The target was a FkbM methyltransferase domain-containing protein from candidate-phylum bacteria: MLASSAQLGKYEQALYYEIFIKEEYRIAKPTIKNAKTIFDIGGHLGFFSERCLSLNPHLQLHYFEPFDALFQQAKIRLQDFAPQITFNPFAIASSTGTATFTFNASKTMQSSKAASFLNPAGIPQQIHTQSLNQYIKEQKIGSIDLVKLDIEGMEFEVLFALEPATRSCIKTLLCEVHLLTKSEAAQFPHLQSLLSTHFAQITRLPSPYNSKINLCFCQNPL

The starting design was a 92-residue minibinder: MKPRLEIIFDKKKKTVTLKVTMPDGEELTYIIDENTSDEEISEIIKKVDKILYENGDVLFLPTLEEYESMSKEEKEKEFEKLKNQFKSFLFN

The two are predicted to dock like this:
Amino acid sequence: MLASSAQLGKYEQALYYEIFIKEEYRIAKPTIKNAKTIFDIGGHLGFFSERCLSLNPHLQLHYFEPFDALFQQAKIRLQDFAPQITFNPFAIASSTGTATFTFNASKTMQSSKAASFLNPAGIPQQIHTQSLNQYIKEQKIGSIDLVKLDIEGMEFEVLFALEPATRSCIKTLLCEVHLLTKSEAAQFPHLQSLLSTHFAQITRLPSPYNSKINLCFCQNPL
Amino acid sequence: MKPRLEIIFDKKKKTVTLKVTMPDGEELTYIIDENTSDEEISEIIKKVDKILYENGDVLFLPTLEEYESMSKEEKEKEFEKLKNQFKSFLFN
């Protein structure tokens, strides 16, 4: 049971404001408008998915969210688009299996609010995982116009685990990178080097709220 | 309202571009390429840092409070790290 619908309502309103009014993801807007297939990895309450479908009602969307409370709310939010959406109640990770995850309240204001509401006791949660390599193979995906990757600090592990064939399927990547720890900051040049083997252009956008949170938009311009 | 920074690493053009969009919509663009001297790169980084700082933002750290607590030497180390990242991209 959710702790407070009023708290969720305020958090929900803040996410709506950031995505629809402030247009946090506007750098990807032309890509979204022309996409056939989008992966929303770490889809949370479904606002990014909803924004994508509002901009392009013809796209096919793969939504991934391991936390049941978020997953069920996103399904309700997106129900009018359900025929176009593959709902995946698991995390994309470096490997397929089970993992333990706790919201890290110190990473972002949004993470802190989500942890407060969804995990008020601050205890670790068991989640199901699947590697992106395996998902693409099993679903027989040949091409993905946009992958949005926002998985609360597991982005490096996922991206380093991508096989070349999987990287070749991804035309554009939008990744939220957390550089909050010394380890994360030290890993970033290696991640950038890896991404540069496939993407000709990488745009790094530090967050106006915390410059250690960066949005990376990776593409191959024509 | 804060400016927006984009750091654009372009492998085909062999450039690193720092684009700052000011709150009024003005865009300031600084291009680094293989011919840009170390001194010029350092000057560009410091100029962008100054613009962001004067508008309540920071180039490479999590908060303004943390930036203001840094010594001059610590800030210079971070500028040097960023310069080296740009050079590594341009010459790899």

The site comprised a target strand, Ala200 to Pro206, the following loop and a neighboring helix. The binder's first strand paired with that strand, while a binder loop lay near target Ser211. All structures and binding outcomes were computed, and none was measured. Each mutant was made from, and compared with, the best design so far, called the template.

With phenylalanine 9 to lysine and aspartate 10 to leucine swapped in, the binder was predicted to be far weaker. In the binder's first strand, Phe9 had rested against target Gln192 and paired backbones with Ile202, while Asp10 had hydrogen-bonded to target Gln201. The mutant could not be placed reliably, so lost aromatic packing and a lost hydrogen bond were only possible causes.

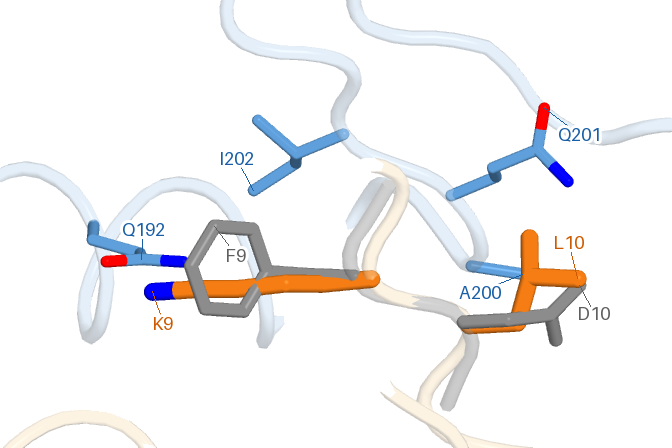
Phenylalanine 9 to lysine and aspartate 10 to leucine, overlaid on the template's pose near target Gln192, Gln201 and Ile202, with old side chains gray, new ones orange and target residues blue. The close-ups each come from a single predicted structure, whose polar contacts are dashed; the description keeps to bonds found in a majority of the models.

Following isoleucine 8 to proline and phenylalanine 9 to leucine, the modelled complex was far less stable. Binder Ile8 had lain against target Gln201 and Thr203, and again no dependable placement emerged. Proline lacks an amide hydrogen and may have distorted the strand, although the two substitutions were not separated here.

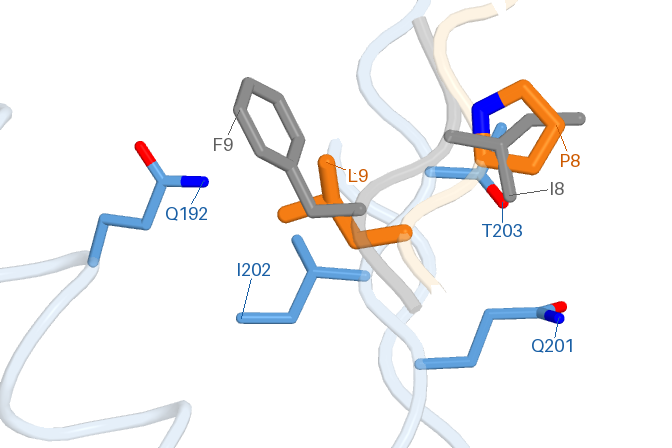
Isoleucine 8 to proline and phenylalanine 9 to leucine, overlaid on the template's pose near target Gln192, Gln201 and Thr203.

Valine 58 to tyrosine with proline 62 to serine improved predicted affinity. Both binder loop positions had only grazed the target. Tyr58 now brushed target Pro208 through Ser211, and Ser62 added a faint contact with target Lys212, but such light touches did not clearly explain the gain. This mutant became the template.

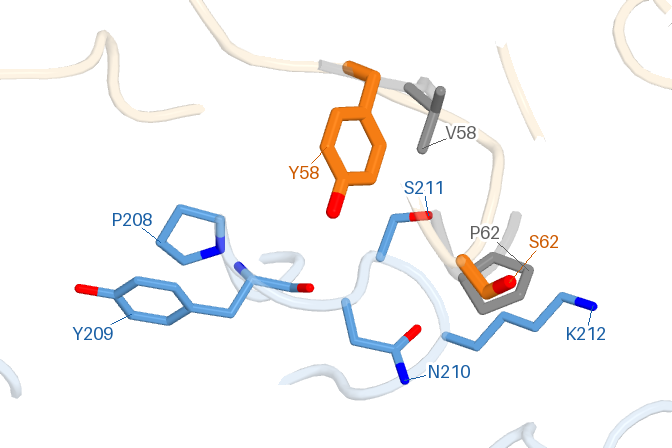
Valine 58 to tyrosine and proline 62 to serine, beside target Pro208 through Lys212.

The computed effect of phenylalanine 60 to tyrosine with phenylalanine 89 to alanine was about neutral. Binder Phe60 had skimmed target Ser211, and tyrosine also skimmed Lys212. In the binder's third helix, Ala89 stayed near target Gln192 but no longer reached Ser196. These marginal contacts probably contributed little, and the template was retained.

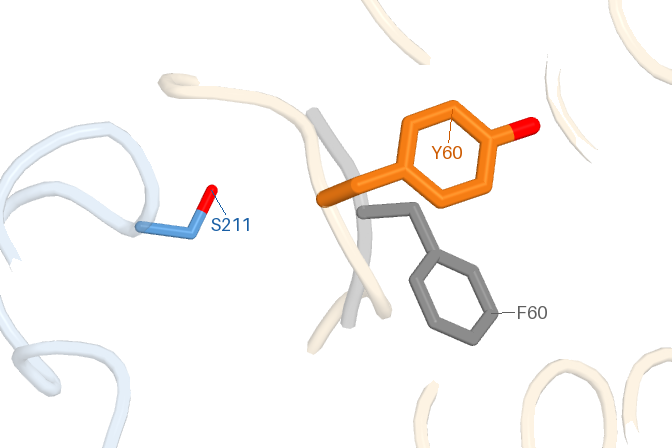
Phenylalanine 60 to tyrosine, beside target Ser211.

For phenylalanine 60 to arginine with leucine 61 to alanine, the predicted effect on binding was essentially null. Binder Arg60 brought a positive charge near target Arg204 without evident net cost. Binder residue 61 kept its hydrogen bond to target Ser211, which used its backbone and so did not require leucine.

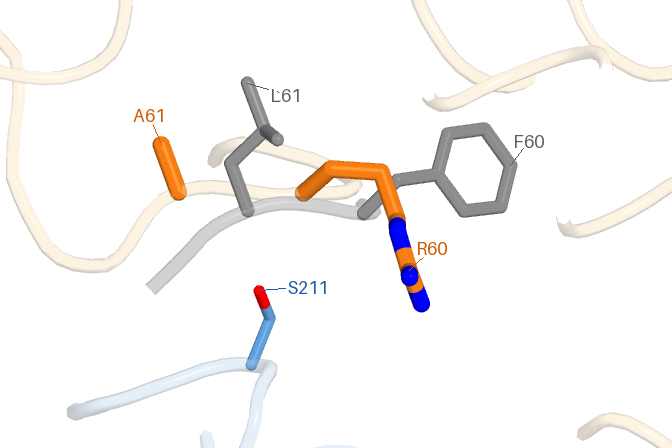
Phenylalanine 60 to arginine and leucine 61 to alanine, beside target Ser211.

Introducing glutamate 6 to aspartate and phenylalanine 60 to tyrosine gave a far weaker binder in the prediction. Binder Asp6 still met target Thr203 and Leu205, and Tyr60 settled against target Pro206 and Ser211, so the contacts showed no obvious defect. Because Tyr60 had been tolerated in another pairing, suspicion fell on aspartate, whose shorter chain offers less nonpolar surface.

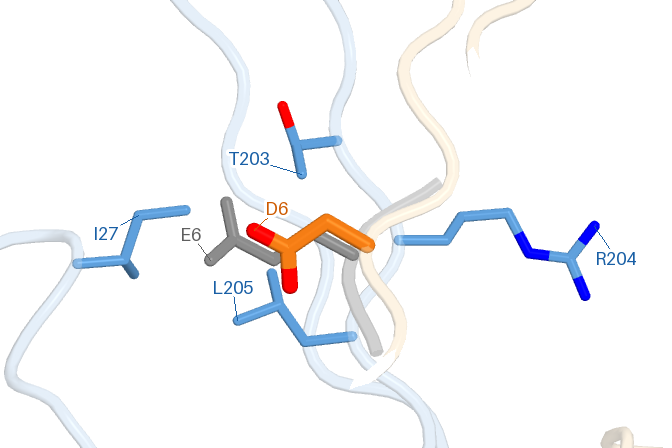
Glutamate 6 to aspartate, near target Ile27, Thr203 and Leu205.

After glutamate 6 to isoleucine and isoleucine 8 to lysine, the complex was predicted to be much less stable. The new side chains kept contact with target Leu205 and Gln201, respectively, but both lost Thr203. Uncovering that threonine plausibly cost more than was gained from a new contact between binder Gln85 and target Phe188.

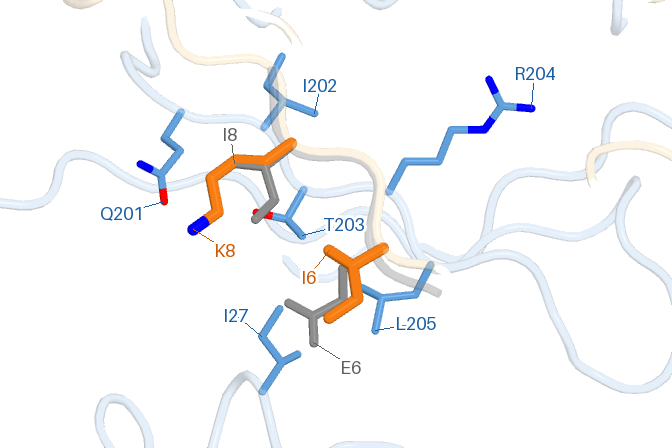
Glutamate 6 to isoleucine and isoleucine 8 to lysine, near target Gln201, Thr203 and Leu205.

Isoleucine 7 to tyrosine left predicted affinity about where it was. The backbone hydrogen bond to target Arg204 persisted, the ring lay against target Arg204 and Pro206, and binder Ser62 gained packing with target Asn210. The added contact brought no clear benefit, suggesting that position 7 served mainly through its backbone.

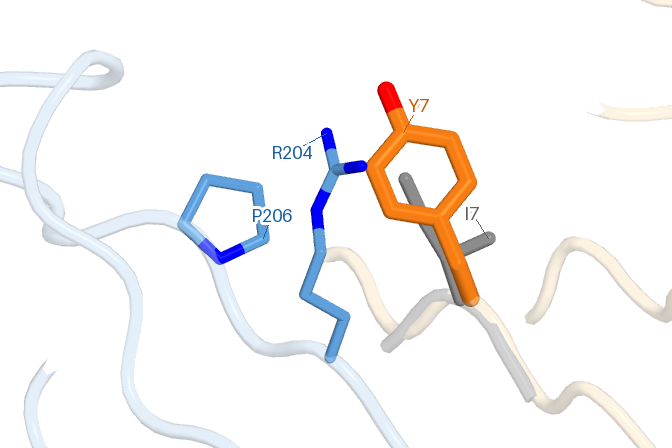
Isoleucine 7 to tyrosine, beside target Arg204 and Pro206.

Judged against the template, the modelled effect of serine 62 to threonine was roughly neutral. Binder Ser62 had lightly touched target Tyr209 through Lys212, whereas threonine, larger by a methyl group, leaned on Lys212. Either small hydroxyl side chain apparently suited this loop position.

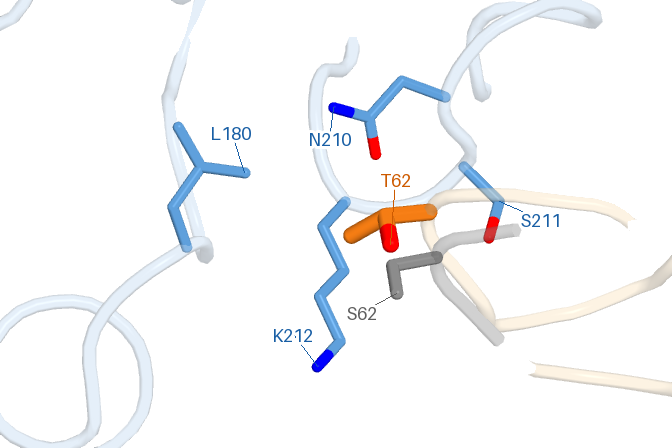
Serine 62 to threonine, near target Asn210, Ser211 and Lys212.

For phenylalanine 9 to leucine alone, the predicted effect was unfavorable. Leucine preserved the backbone bond to target Ile202 and the contact with Gln192, but lost the packing against target Arg204 that the ring made in this template. The larger, flat side chain probably spanned the site better. The steeper loss when binder Pro8 accompanied Leu9, though on an earlier template, suggested that proline had added its own cost.

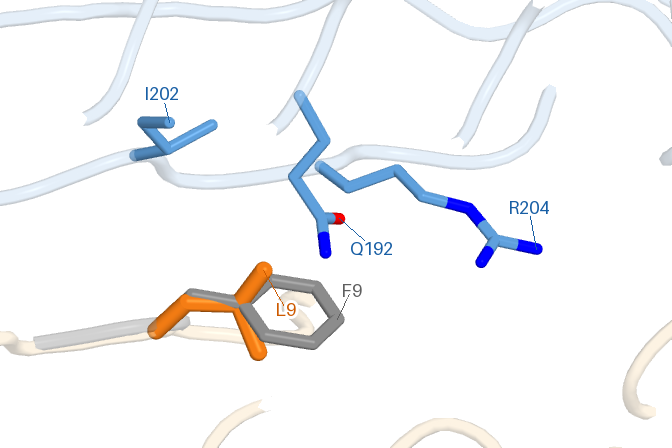
Phenylalanine 9 to leucine, among target Gln192, Ile202 and Arg204.

Changing aspartate 57 to glutamine produced a binder predicted to be stronger. Binder Asp57 had made no steady target contact, whereas glutamine reached target Pro208. Nearby, the binder's Tyr58 backbone bonded to target Ser211, and Ser62 packed against target Asn210. A longer, uncharged side chain probably sat more comfortably beside the nonpolar proline ring. This mutant became the template.

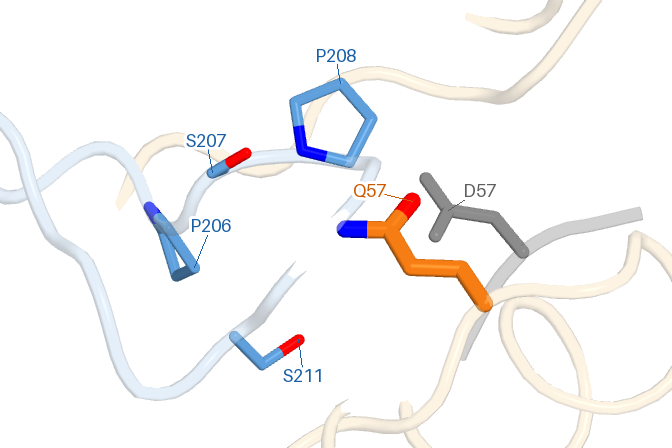
Aspartate 57 to glutamine, near target Pro206, Pro208 and Ser211.

Following lysine 12 to valine and leucine 61 to arginine, the modelled complex was about equally stable. Binder Val12 touched target Ala200 more lightly than lysine had, while the Arg61 backbone still bonded to target Ser211. Binder Ser62 gained a hydrogen bond to target Asn210, so small gains and losses may have cancelled.

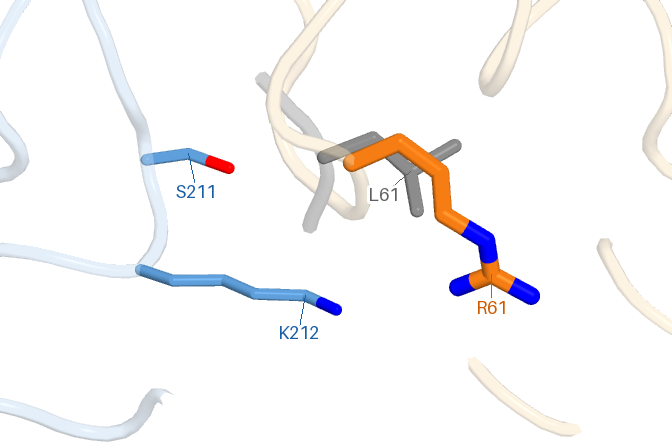
Leucine 61 to arginine, beside target Ser211 and Lys212.

Tyrosine 58 to valine with leucine 61 to proline raised predicted affinity. Binder position 58, restored to its starting residue, kept its backbone bond to target Ser211. Proline gave up leucine's backbone bond to that serine and nestled against target Leu179 and Lys212. The binder's Ser62 backbone now bonded to Ser211 and its packing with target Asn210 disappeared, while binder Lys12 bonded to the backbone of target Pro221. Proline may have stiffened the loop in a useful shape, but neither substitution was tested alone. Both entered the template.

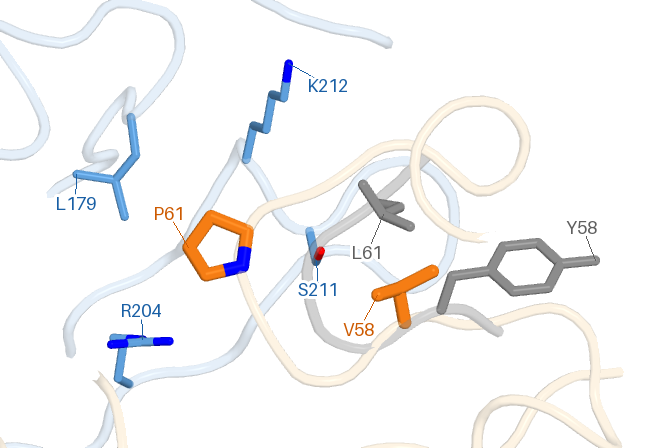
Tyrosine 58 to valine and leucine 61 to proline, with the old binder overlaid on the new pose near target Leu179, Ser211 and Lys212.

The computed effect of isoleucine 7 to tyrosine with glutamine 57 to valine was close to neutral. Tyrosine added contact with target Pro206, and valine still met target Pro208, suggesting that glutamine's length and amide were dispensable. Binder Lys2, Arg4 and Ile8 lost interactions with target Pro208, Arg26 and Thr203, respectively, perhaps offsetting any gain.

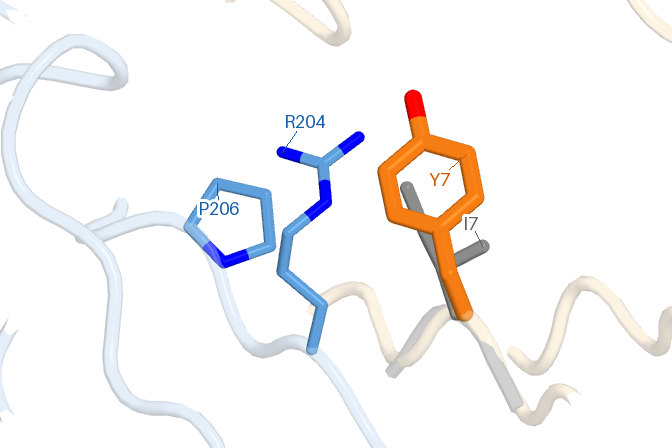
Isoleucine 7 to tyrosine, with target Arg204 and Pro206.

Aspartate 10 to asparagine with serine 62 to valine registered virtually no effect on predicted binding. Asparagine kept the hydrogen bond to target Gln201 without a charge, and valine kept the backbone bond to target Ser211. Binder Arg4 lost packing against target Arg26, and binder Val58 its bond to Ser211, without apparent net penalty.

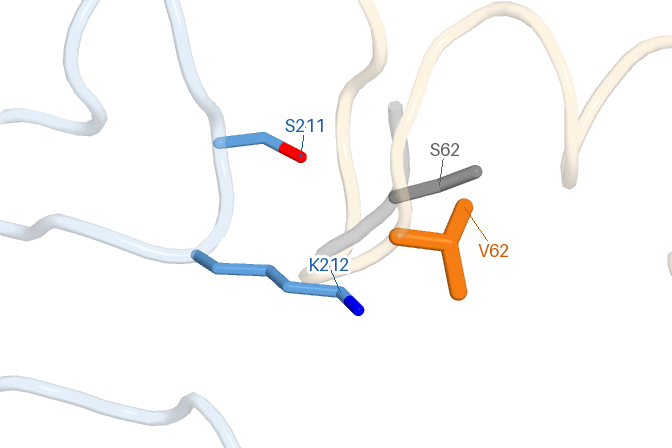
Serine 62 to valine, beside target Ser211 and Lys212.

With glutamine 85 to glutamate swapped in, the mutant was expected to bind much like the template. This residue in the binder's third helix went from grazing target Arg204 to forming a salt bridge with it. The cost of stripping water from the charges may have balanced their attraction, and the substitution was not kept.

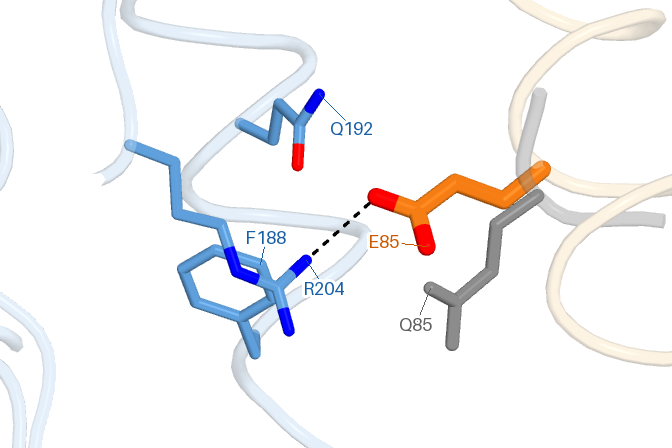
Glutamine 85 to glutamate, near target Phe188, Gln192 and Arg204.

The best design carried aspartate 57 to glutamine, leucine 61 to proline and proline 62 to serine. Its interface was modelled with confidence, and it was predicted to bind far better than the start.

Its sequence was: MKPRLEIIFDKKKKTVTLKVTMPDGEELTYIIDENTSDEEISEIIKKVDKILYENGQVLFPSTLEEYESMSKEEKEKEFEKLKNQFKSFLFN

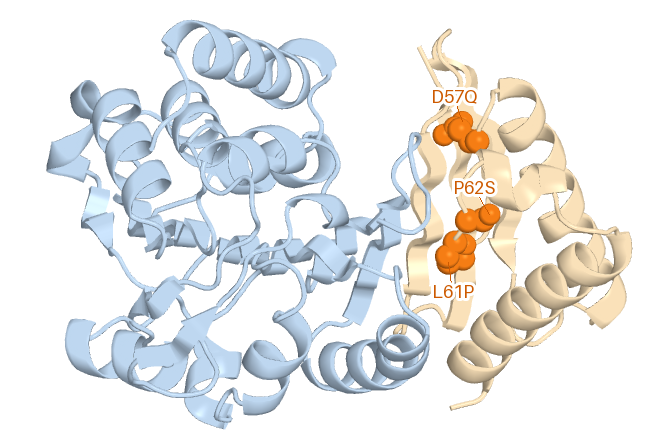
The whole final complex, with the target pale blue, the binder pale orange and side chains that differ from the start as orange spheres.

The predictions favored a binder strand whose residues 7, 9 and 11 paired backbones with target Arg204, Ile202 and Ala200. On that strand they favored Glu6 and Ile8 covering target Thr203, an aromatic Phe9 beside target Gln192, and a hydrogen-bonding aspartate or asparagine at position 10. Position 7 accepted isoleucine or tyrosine. The changes to avoid were leucine at 9 and, on the evidence of paired substitutions only, aspartate or isoleucine at 6, proline or lysine at 8, and lysine at 9 with leucine at 10.

In the binder loop, the predictions favored an uncharged residue 57 against target Pro208, backbone hydrogen bonds to target Ser211, and Pro61, in company with Val58, against target Leu179 and Lys212. Position 62 accepted serine, threonine or valine. Extra contacts alone did not ensure better predicted binding, and the gains came from refitting this loop while leaving the strand intact.